The chemical problem on this ferredoxin from Gammaproteobacteria is a mixed surface: a helix carrying both positive and negative charge, a short strand offering backbone hydrogen bonds, and loops of small polar and hydrophobic residues. The binder, an antibody Fv, has to accommodate them together. Nothing here is measured: the structures are models, and every effect on binding is a computed judgement of the predicted interface.

Target sequence: MAEFYVEINAQANGDHLVHNAACSLLPAKDGIRYLGSIASCASAVKKAAESFRQVNGCPQCATSCHIA

Starting Fv: VH: EVQLVESGGGLVQPDGSLRLSCAVSGYSIISDYFMNWIRQTPGKGLEWVASVYEGDETDYNPSVKGRITISRDGSKNTFYLQMNSLRAEDTAVYYCAKLRVGKSGFYFDVWGQGTLVTVSS VL: DIQLTQSPSSLSASVGDRVTITCRASKSVSEIYVNYLNWYQQKPGRAPKLLIYAASRLQSGVPSRFSGSGSGTDFTLTISSLQPEDFATYYCQQADIEPYTFGQGTKVEIK

Here is the predicted structure of the unmutated complex.
Amino acid sequence: MAEFYVEINAQANGDHLVHNAACSLLPAKDGIRYLGSIASCASAVKKAAESFRQVNGCPQCATSCHIA
Amino acid sequence: EVQLVESGGGLVQPDGSLRLSCAVSGYSIISDYFMNWIRQTPGKGLEWVASVYEGDETDYNPSVKGRITISRDGSKNTFYLQMNSLRAEDTAVYYCAKLRVGKSGFYFDVWGQGTLVTVSS
Amino acid sequence: DIQLTQSPSSLSASVGDRVTITCRASKSVSEIYVNYLNWYQQKPGRAPKLLIYAASRLQSGVPSRFSGSGSGTDFTLTISSLQPEDFATYYCQQADIEPYTFGQGTKVEIK
Repeated sequence: MAEFYVEINAQANGDHLVHNAACSLLPAKDGIRYLGSIASCASAVKKAAESFRQVNGCPQCATSCHIA
Repeated sequence: EVQLVESGGGLVQPDGSLRLSCAVSGYSIISDYFMNWIRQTPGKGLEWVASVYEGDETDYNPSVKGRITISRDGSKNTFYLQMNSLRAEDTAVYYCAKLRVGKSGFYFDVWGQGTLVTVSS
Repeated sequence: DIQLTQSPSSLSASVGDRVTITCRASKSVSEIYVNYLNWYQQKPGRAPKLLIYAASRLQSGVPSRFSGSGSGTDFTLTISSLQPEDFATYYCQQADIEPYTFGQGTKVEIK
């Protein structure tokens, strides 16, 4: 289980990125939304999709859930 | 290019055991992987069997839970499906398939060629 | 578990025909922003190949004659002008809730 967050603001390409709590690219607290304690980035991305139309894993901390 | 090659299928008697392999080329499975086994029975179509995620978290179809174990060996770049207490309904072509996640996608994008398991007395 | 029922189970059509295949889920496979319903094509002796994901998004390299639509429990795959290479079996698949499930398949034959 890991703690996951999603960026509230989209990247230039429209992606709202999903990070784990230890990610060095994790934005400041007011730019992210807590998703929960979750087993994998696959489940975290599905959870984030409840809030945003286009979600992707962070290319650094959620590479398994990232499509370039 | 990612490629998946299954092996280890064959004829096995009821209540027997078999281990299937899924050899991966084109990327390393040490850190980033979502591997699945999906089987296809003649006449019944496709059935998801098991997943292994990063961190070695596993999920199983309830129909096979307790008899089947998915695992990986990063040093061999290979995933495994250990099948025990085999029954006639386990007769199928077994595929390994890589789940692709991202950009609102959640689908099996790369499949192996399949390996046939036949359970008969 | 979510059952997916495809209609028809088989069909015969001529090259150039418009073909429509439906998939009905026993429970919704839609979340607020994403439909977790995929379509695969399988030719004899081959593994399935992804055509459509998220109900309506065309996978890279798939011809534009393929399209998908629907939400909730009712989904449609359409082939706008059937080609000889489209002779295959088509499966819908839901990825919303484990166990992930597939429809029983629709076999498309050349008349």

Numbering runs sequentially along each chain. Binder residues carry a heavy-chain or light-chain label, and unlabelled residues belong to the target. Each round is compared with the parent, the best design so far.

Round 1 combines heavy-chain R100K+G102A with light-chain Y36F, and the predicted effect is strongly negative. In the parent, heavy-chain Arg100 rests on Ile67, heavy-chain Gly102 grazes the strand around Val55, and light-chain Tyr36 lies against Lys46. The changes are conservative, but the variant cannot be placed reliably, so there are no new contacts to interpret.

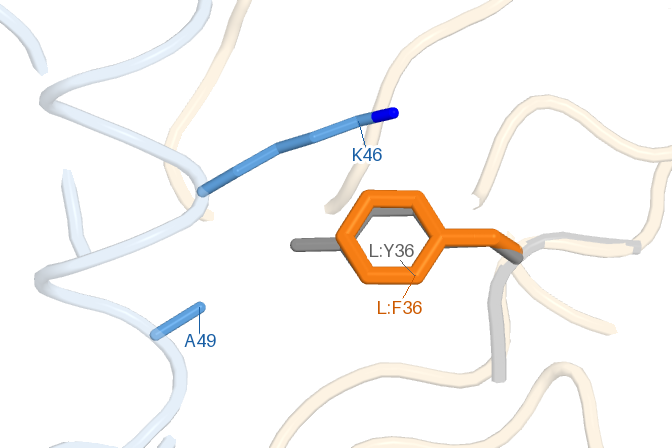
Light-chain Y36F, overlaid on the parent's pose near Lys46 and Ala49, with the old side chain gray, the new one orange and target residues blue. The close-ups each come from a single predicted structure, whose polar contacts are dashed; the text counts only contacts that most of the models share.

Round 2, heavy-chain F34N+E54D+K103R, ranks far lower. The parent's heavy-chain Phe34 covers Ala42, Ser64 and Cys65, heavy-chain Glu54 hydrogen-bonds to the Cys41 backbone, and heavy-chain Lys103 forms a salt bridge with Asp15. Both charges survive while the ring is lost, but with the binding mode uncertain, no single mutation can be blamed.

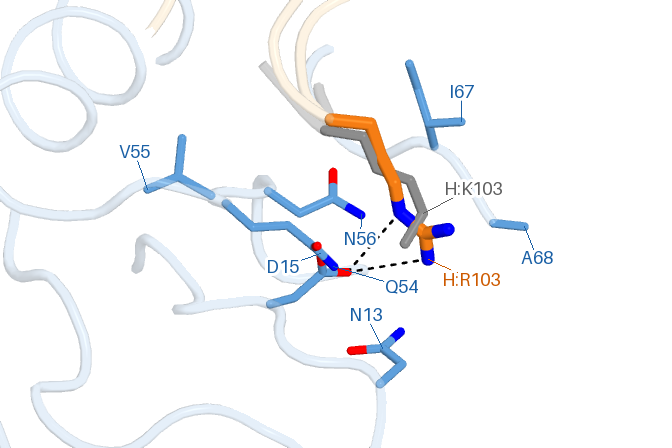
Heavy-chain K103R beside Asp15, Val55, Asn56 and Ile67.

In round 3, heavy-chain D32S+F106L with light-chain Y100V is expected to reduce affinity sharply, and no dependable complex emerges. Heavy-chain Asp32 and light-chain Tyr100 only skim the target, whereas heavy-chain Phe106 presses against Ala42 and Lys46. Leucine may cover that helix face less well, though this change is not isolated.

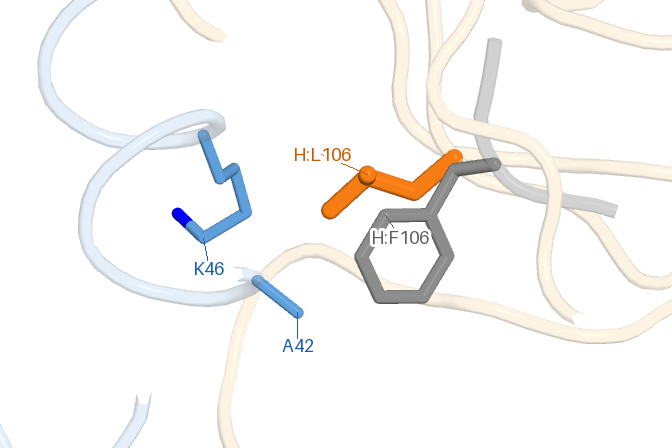
Heavy-chain F106L with Ala42 and Lys46.

Round 4 introduces heavy-chain D32Q+E54D+E57F, which ranks far higher and becomes the parent. Heavy-chain Gln32 packs against Thr63 and makes a backbone hydrogen bond with Ser64, which the aspartate only brushed. Heavy-chain Asp54 keeps the bond to the Cys41 backbone and adds one to Ser40, while heavy-chain Phe57 settles onto Ala39. Shedding negative charge and fitting these uncharged loop residues more closely plausibly helps, but the mutations share the credit.

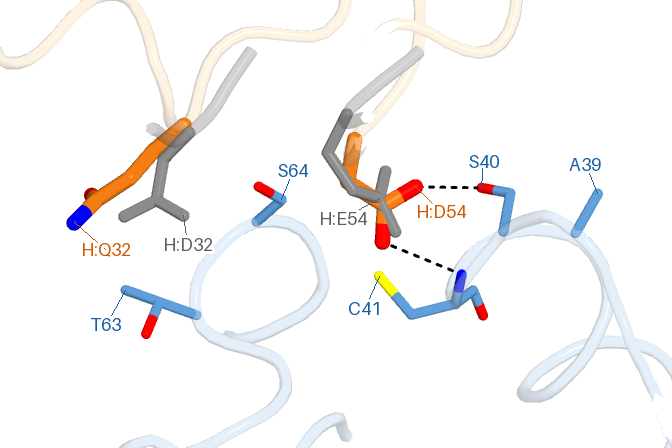
Heavy-chain E54D and D32Q among Ala39, Ser40, Cys41, Thr63 and Ser64.

For round 5, heavy-chain F34N with light-chain Y36F+A95S, the predicted effect is large and negative. The heavy-chain ring being removed now touches Cys41 as well. Both light-chain positions engage Lys46, light-chain Ala95 through a backbone hydrogen bond. Separate patches are thus altered at once, and the model finds no convincing arrangement.

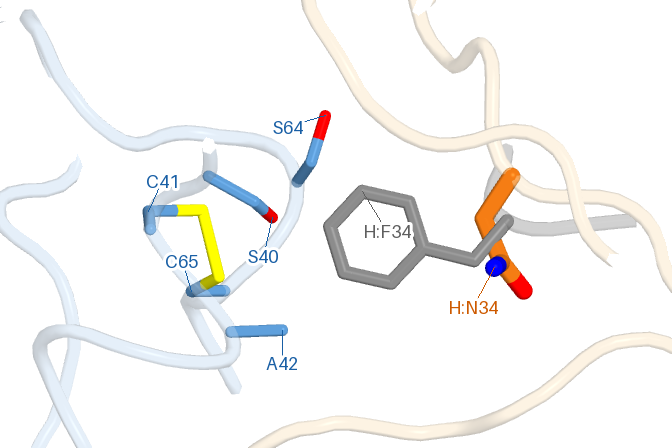
Heavy-chain F34N, superimposed on the parent's pose near Cys41, Ala42, Ser64 and Cys65.

Round 6, light-chain Y36F+Y100W, ranks much lower. One tyrosine lying against Lys46 loses its hydroxyl, and another at the fringe of that lysine becomes bulkier. Crowding is conceivable, but the variant's placement is too uncertain to show it.

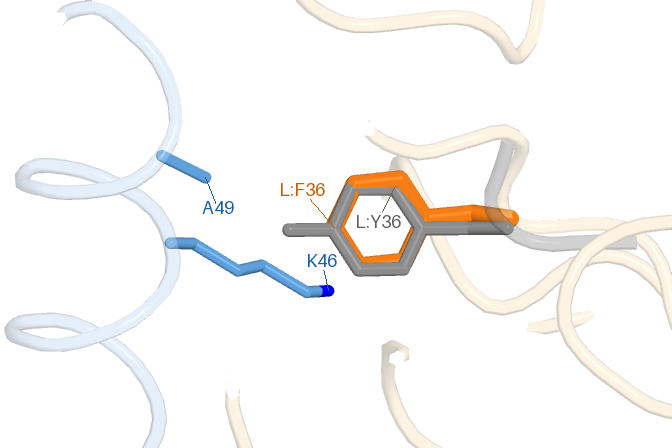
Light-chain Y36F, laid onto the parent's pose beside Lys46 and Ala49.

Round 7 pairs heavy-chain F34N with light-chain E31K+Y36F, and the predicted effect is neutral, so the parent stays. Light-chain Glu31 sits close to the like charge of Glu50; the lysine replacing it packs against that glutamate, and light-chain Phe36 still meets Lys46. Heavy-chain Asn34 trades the ring's broad packing for a hydrogen bond to the Ser64 backbone, while heavy-chain Gln32 loses its hold on Thr63 and Ser64. Relief of repulsion may be offsetting those losses.

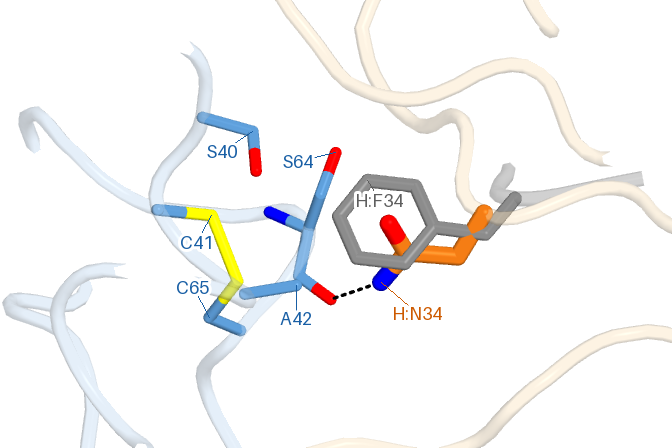
Heavy-chain F34N with Cys41, Ala42, Ser64 and Cys65.

Light-chain Y36F+A95S, in round 8, is expected to reduce affinity greatly. Both positions meet Lys46 in the parent, and the chemistry amounts to one hydroxyl removed and another added. The variant has no trustworthy pose, and the old contacts do not explain so large a drop.

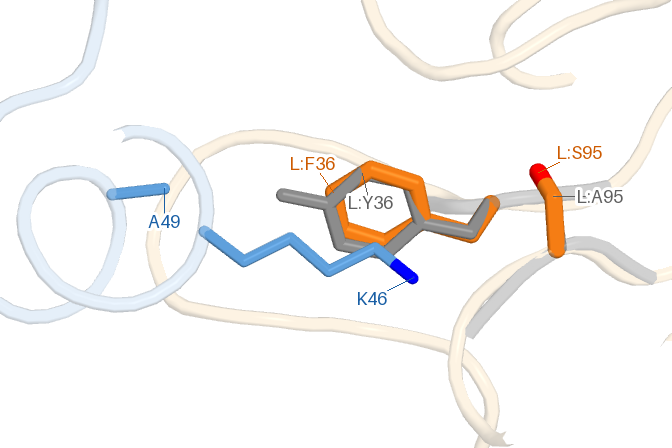
Light-chain Y36F and A95S, overlaid on the parent's pose near Lys46 and Ala49.

Round 9 tries light-chain Y33I+Y36F+Y100R and ranks far lower, without a reliable model of the complex. Light-chain Tyr33 spans Glu50 through Arg53, and isoleucine offers neither its reach nor a polar group. Light-chain Arg100 would also bring positive charge near Lys46. Either could plausibly contribute.

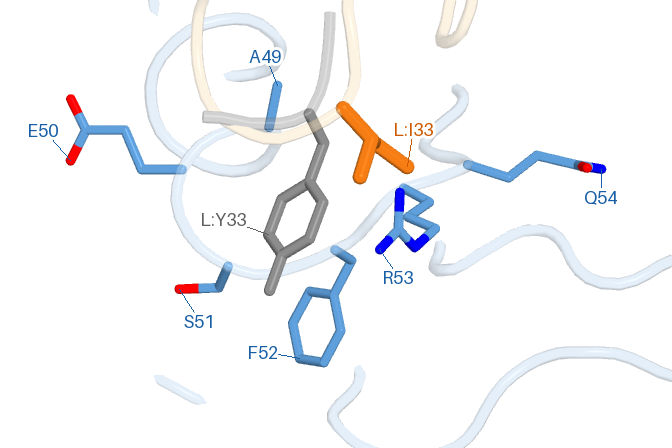
Light-chain Y33I, superimposed on the parent's pose beside Glu50, Ser51, Phe52 and Arg53.

In round 10, heavy-chain Q32L+F34L with light-chain I32N has a strongly negative predicted effect. Leucines replace the heavy-chain amide and ring that meet the Thr63 to Cys65 loop, and a small polar group replaces light-chain Ile32 against Glu50. Packing may suffer at both patches, although the resulting geometry is unresolved.

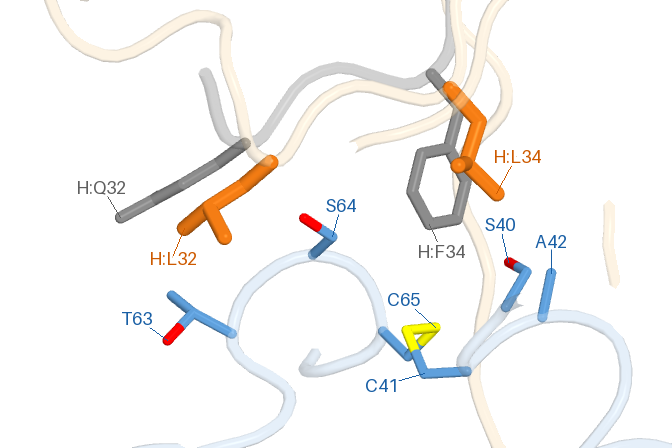
Heavy-chain Q32L and F34L, laid onto the parent's pose near Ala42, Thr63, Ser64 and Cys65.

Round 11, light-chain A95S+Y100W, also ranks far lower and cannot be positioned with confidence. Both side chains grow near Lys46, where the parent has a backbone hydrogen bond from one position and a glancing contact from the other. Those contacts alone leave the result unexplained.

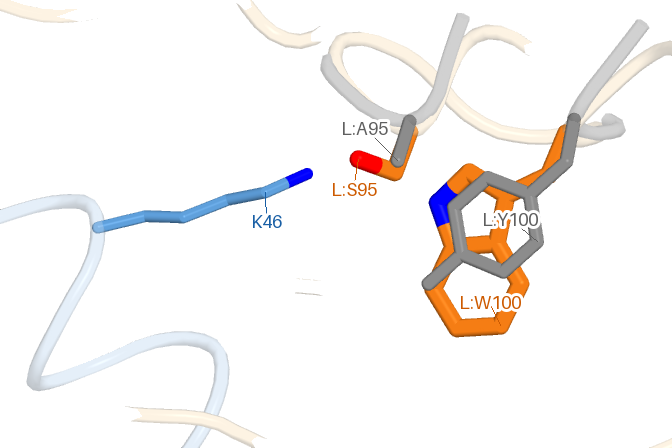
Light-chain A95S and Y100W around Lys46.

Round 12 joins heavy-chain G105L to light-chain E31K+A95S; it is expected to enhance affinity greatly and becomes the parent. Light-chain Lys31 again replaces a like-charge encounter with packing on Glu50, this time with heavy-chain Phe34 intact. Light-chain Ser95 preserves the backbone bond to Lys46, and heavy-chain Leu105 just reaches Ile67, where glycine had no steady contact. Some contacts lapse, including the bond from heavy-chain Ser104 to the Arg53 backbone. Charge reversal is an attractive explanation, but it is not tested alone.

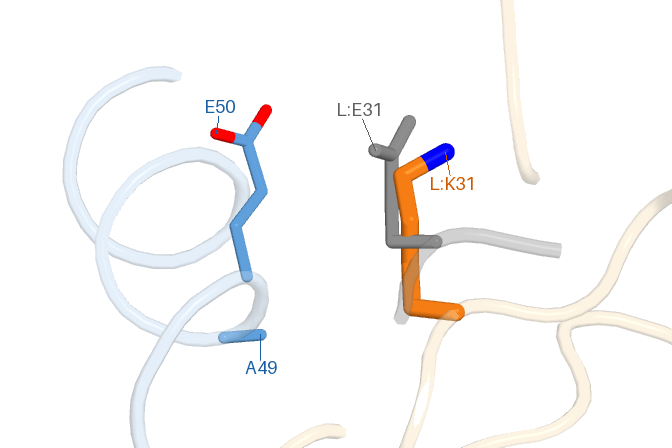
Light-chain E31K next to Ala49 and Glu50.

Heavy-chain F34A+K103F, in round 13, ranks far below this parent. Heavy-chain Phe103 retains the backbone pairing with Val55 and packs against Asp15, but cannot form the lysine's salt bridge. Heavy-chain Ala34 scarcely reaches Ser64, and heavy-chain Asp54 loses its bond to Cys41. Lost charge pairing and lost aromatic cover probably both matter.

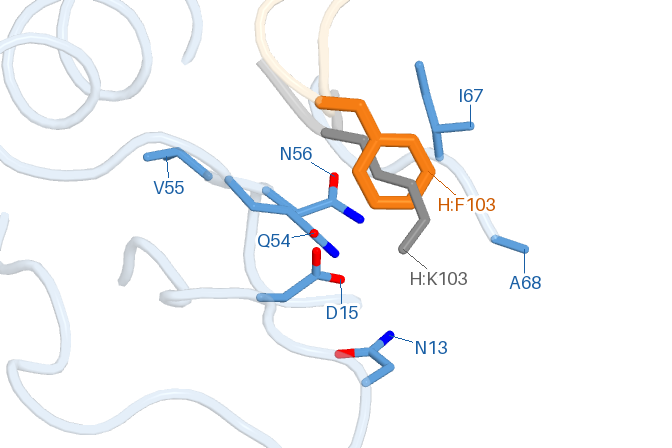
Heavy-chain K103F among Asp15, Gln54, Val55, Asn56 and Ile67.

Round 14, heavy-chain S31F+Y53F, is expected to reduce affinity substantially. Heavy-chain Ser31 grazes Thr63 and Ser64, and heavy-chain Tyr53 lies against Ser40 and Ala42. The added ring may not fit, or the lost hydroxyl may matter; without a credible pose, these cannot be distinguished.

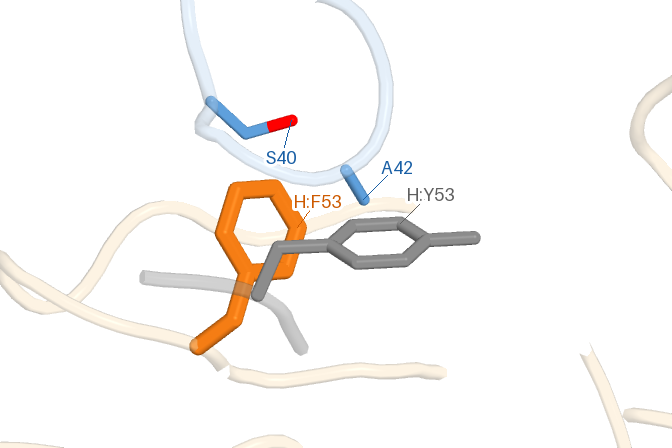
Heavy-chain Y53F with Ser40 and Ala42.

For round 15, light-chain Y33E+Y36F, the predicted effect is positive, and the variant becomes the parent. Light-chain Glu33 gives up the tyrosine's contact with Phe52 but forms a salt bridge with Arg53, a likely source of the gain. Light-chain Phe36 stays on Lys46, and light-chain Lys31 extends its packing to Lys46 and Ala49. So far, Y36F and A95S have avoided a large drop only alongside light-chain Lys31, suggesting that their effects depend on context.

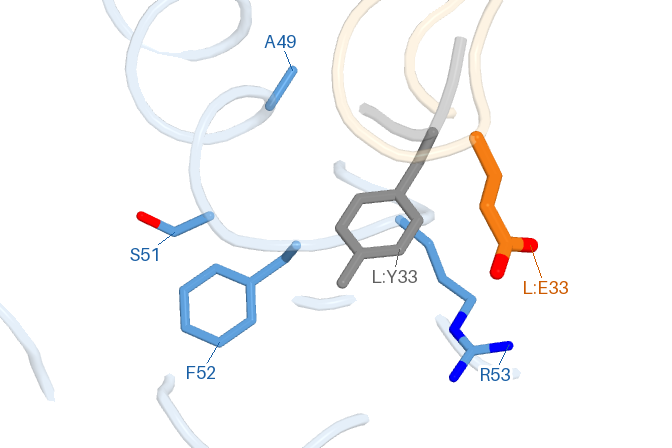
Light-chain Y33E beside Phe52 and Arg53.

Round 16 combines heavy-chain G102K+S104N with light-chain F36S and ranks much lower, with no well-defined pose. Lysine may be too large where heavy-chain Gly102 skims the strand and Cys65. Heavy-chain Ser104 bonds to the Val55 backbone through both main chain and side chain, a geometry asparagine may not reproduce. The light-chain ring against Lys46 also disappears.

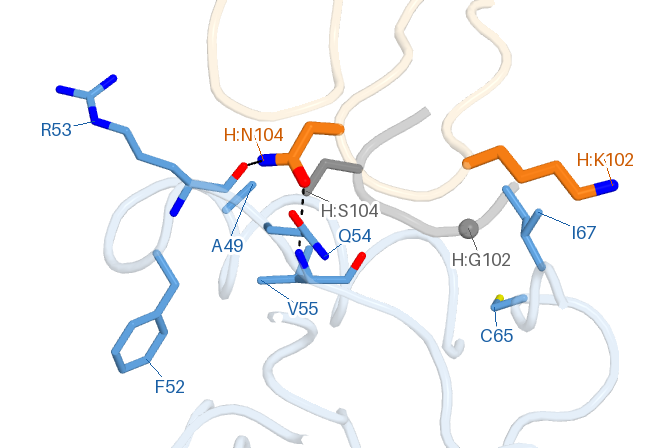
Heavy-chain S104N and G102K near Gln54, Val55, Cys65 and Ile67.

In round 17, heavy-chain K103G with light-chain K31S has a large negative predicted effect, and the binder shifts on the target. Heavy-chain Gly103 pairs with the Cys65 backbone, abandoning Val55 and the Asp15 salt bridge. Light-chain Ser31 bonds to Gln54 instead of lying along the helix, and heavy-chain Gln32 leaves Thr63 and Ser64. The lysines appear to help set the register, though their roles are not separated.

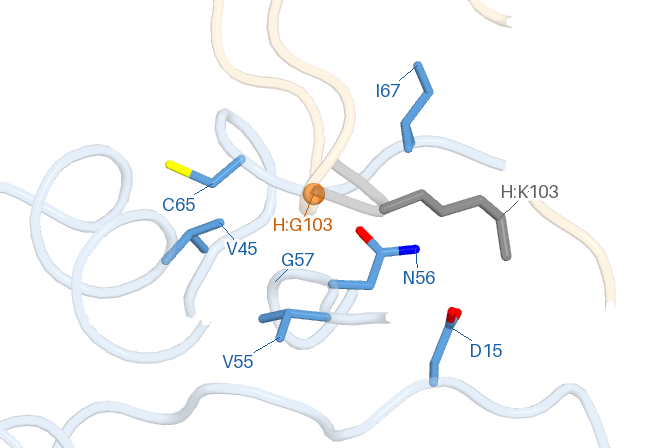
Heavy-chain K103G with Asp15, Val55, Asn56 and Cys65.

Round 18, heavy-chain R100P+V101P+S104D, ranks far lower and yields no reliable placement. Prolines replace the residues resting on Ile67 and Cys65, and may distort this heavy-chain loop, CDR-H3. Aspartate, meanwhile, cannot donate a side-chain hydrogen bond to the Val55 backbone as serine can.

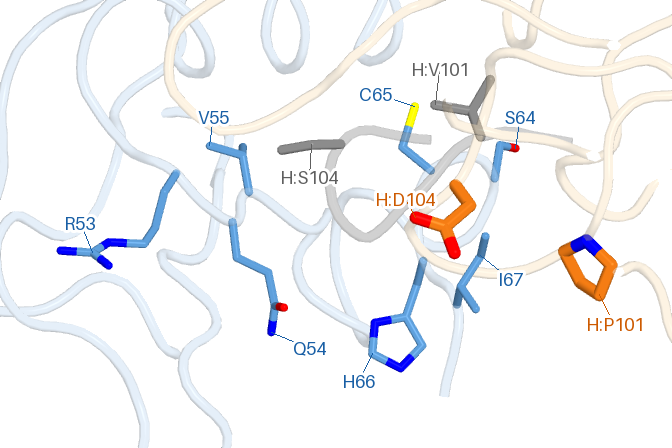
Heavy-chain S104D and V101P, overlaid on the parent's pose near Val55, Cys65 and Ile67.

The best design is therefore the round 15 variant, which ranks far above the start and has a confidently predicted interface. It carries heavy-chain D32Q+E54D+E57F+G105L and light-chain E31K+Y33E+Y36F+A95S.

Final Fv: VH: EVQLVESGGGLVQPDGSLRLSCAVSGYSIISQYFMNWIRQTPGKGLEWVASVYDGDFTDYNPSVKGRITISRDGSKNTFYLQMNSLRAEDTAVYYCAKLRVGKSLFYFDVWGQGTLVTVSS VL: DIQLTQSPSSLSASVGDRVTITCRASKSVSKIEVNFLNWYQQKPGRAPKLLIYAASRLQSGVPSRFSGSGSGTDFTLTISSLQPEDFATYYCQQSDIEPYTFGQGTKVEIK

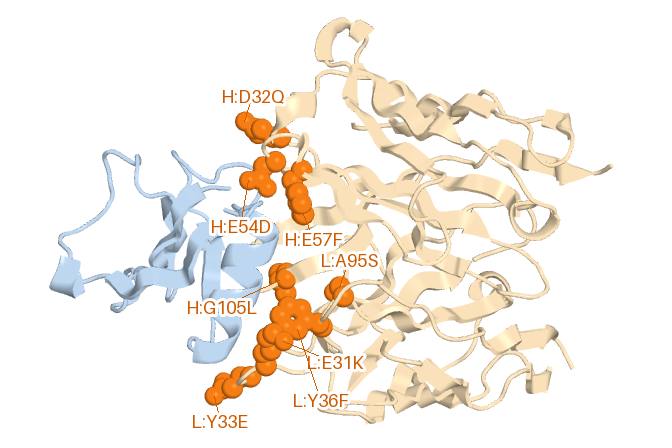
The whole final complex, with the target pale blue, the binder pale orange and side chains that differ from the start as orange spheres.

The predictions favor a binder that answers this target's charges locally: heavy-chain Lys103 for Asp15, light-chain Lys31 near Glu50, and light-chain Glu33 for Arg53. Along the strand, they favor CDR-H3 pairing with the Val55 backbone through heavy-chain Lys103 and Ser104, with a glycine retained just before them. Heavy-chain Arg100, Val101 and Leu105 supply packing against Cys65 and Ile67.

On the helix and adjoining loops, the preferred cover is aromatic: heavy-chain Phe34, Tyr53 and Phe106 around Ala42, heavy-chain Phe57 on Ala39, and light-chain Phe36 on Lys46, which also takes backbone hydrogen bonds from light-chain Ser95 and Asp96. Polar heavy-chain Gln32 and Asp54 suit Ser64 and the Cys41 backbone.

Because every mutation is tested in combination, these preferences remain inferences. The predictions argue against placing an acid beside Glu50, removing the lysine that meets Asp15, shrinking the rings over Ala42 and Lys46, or putting prolines into the strand-binding loop.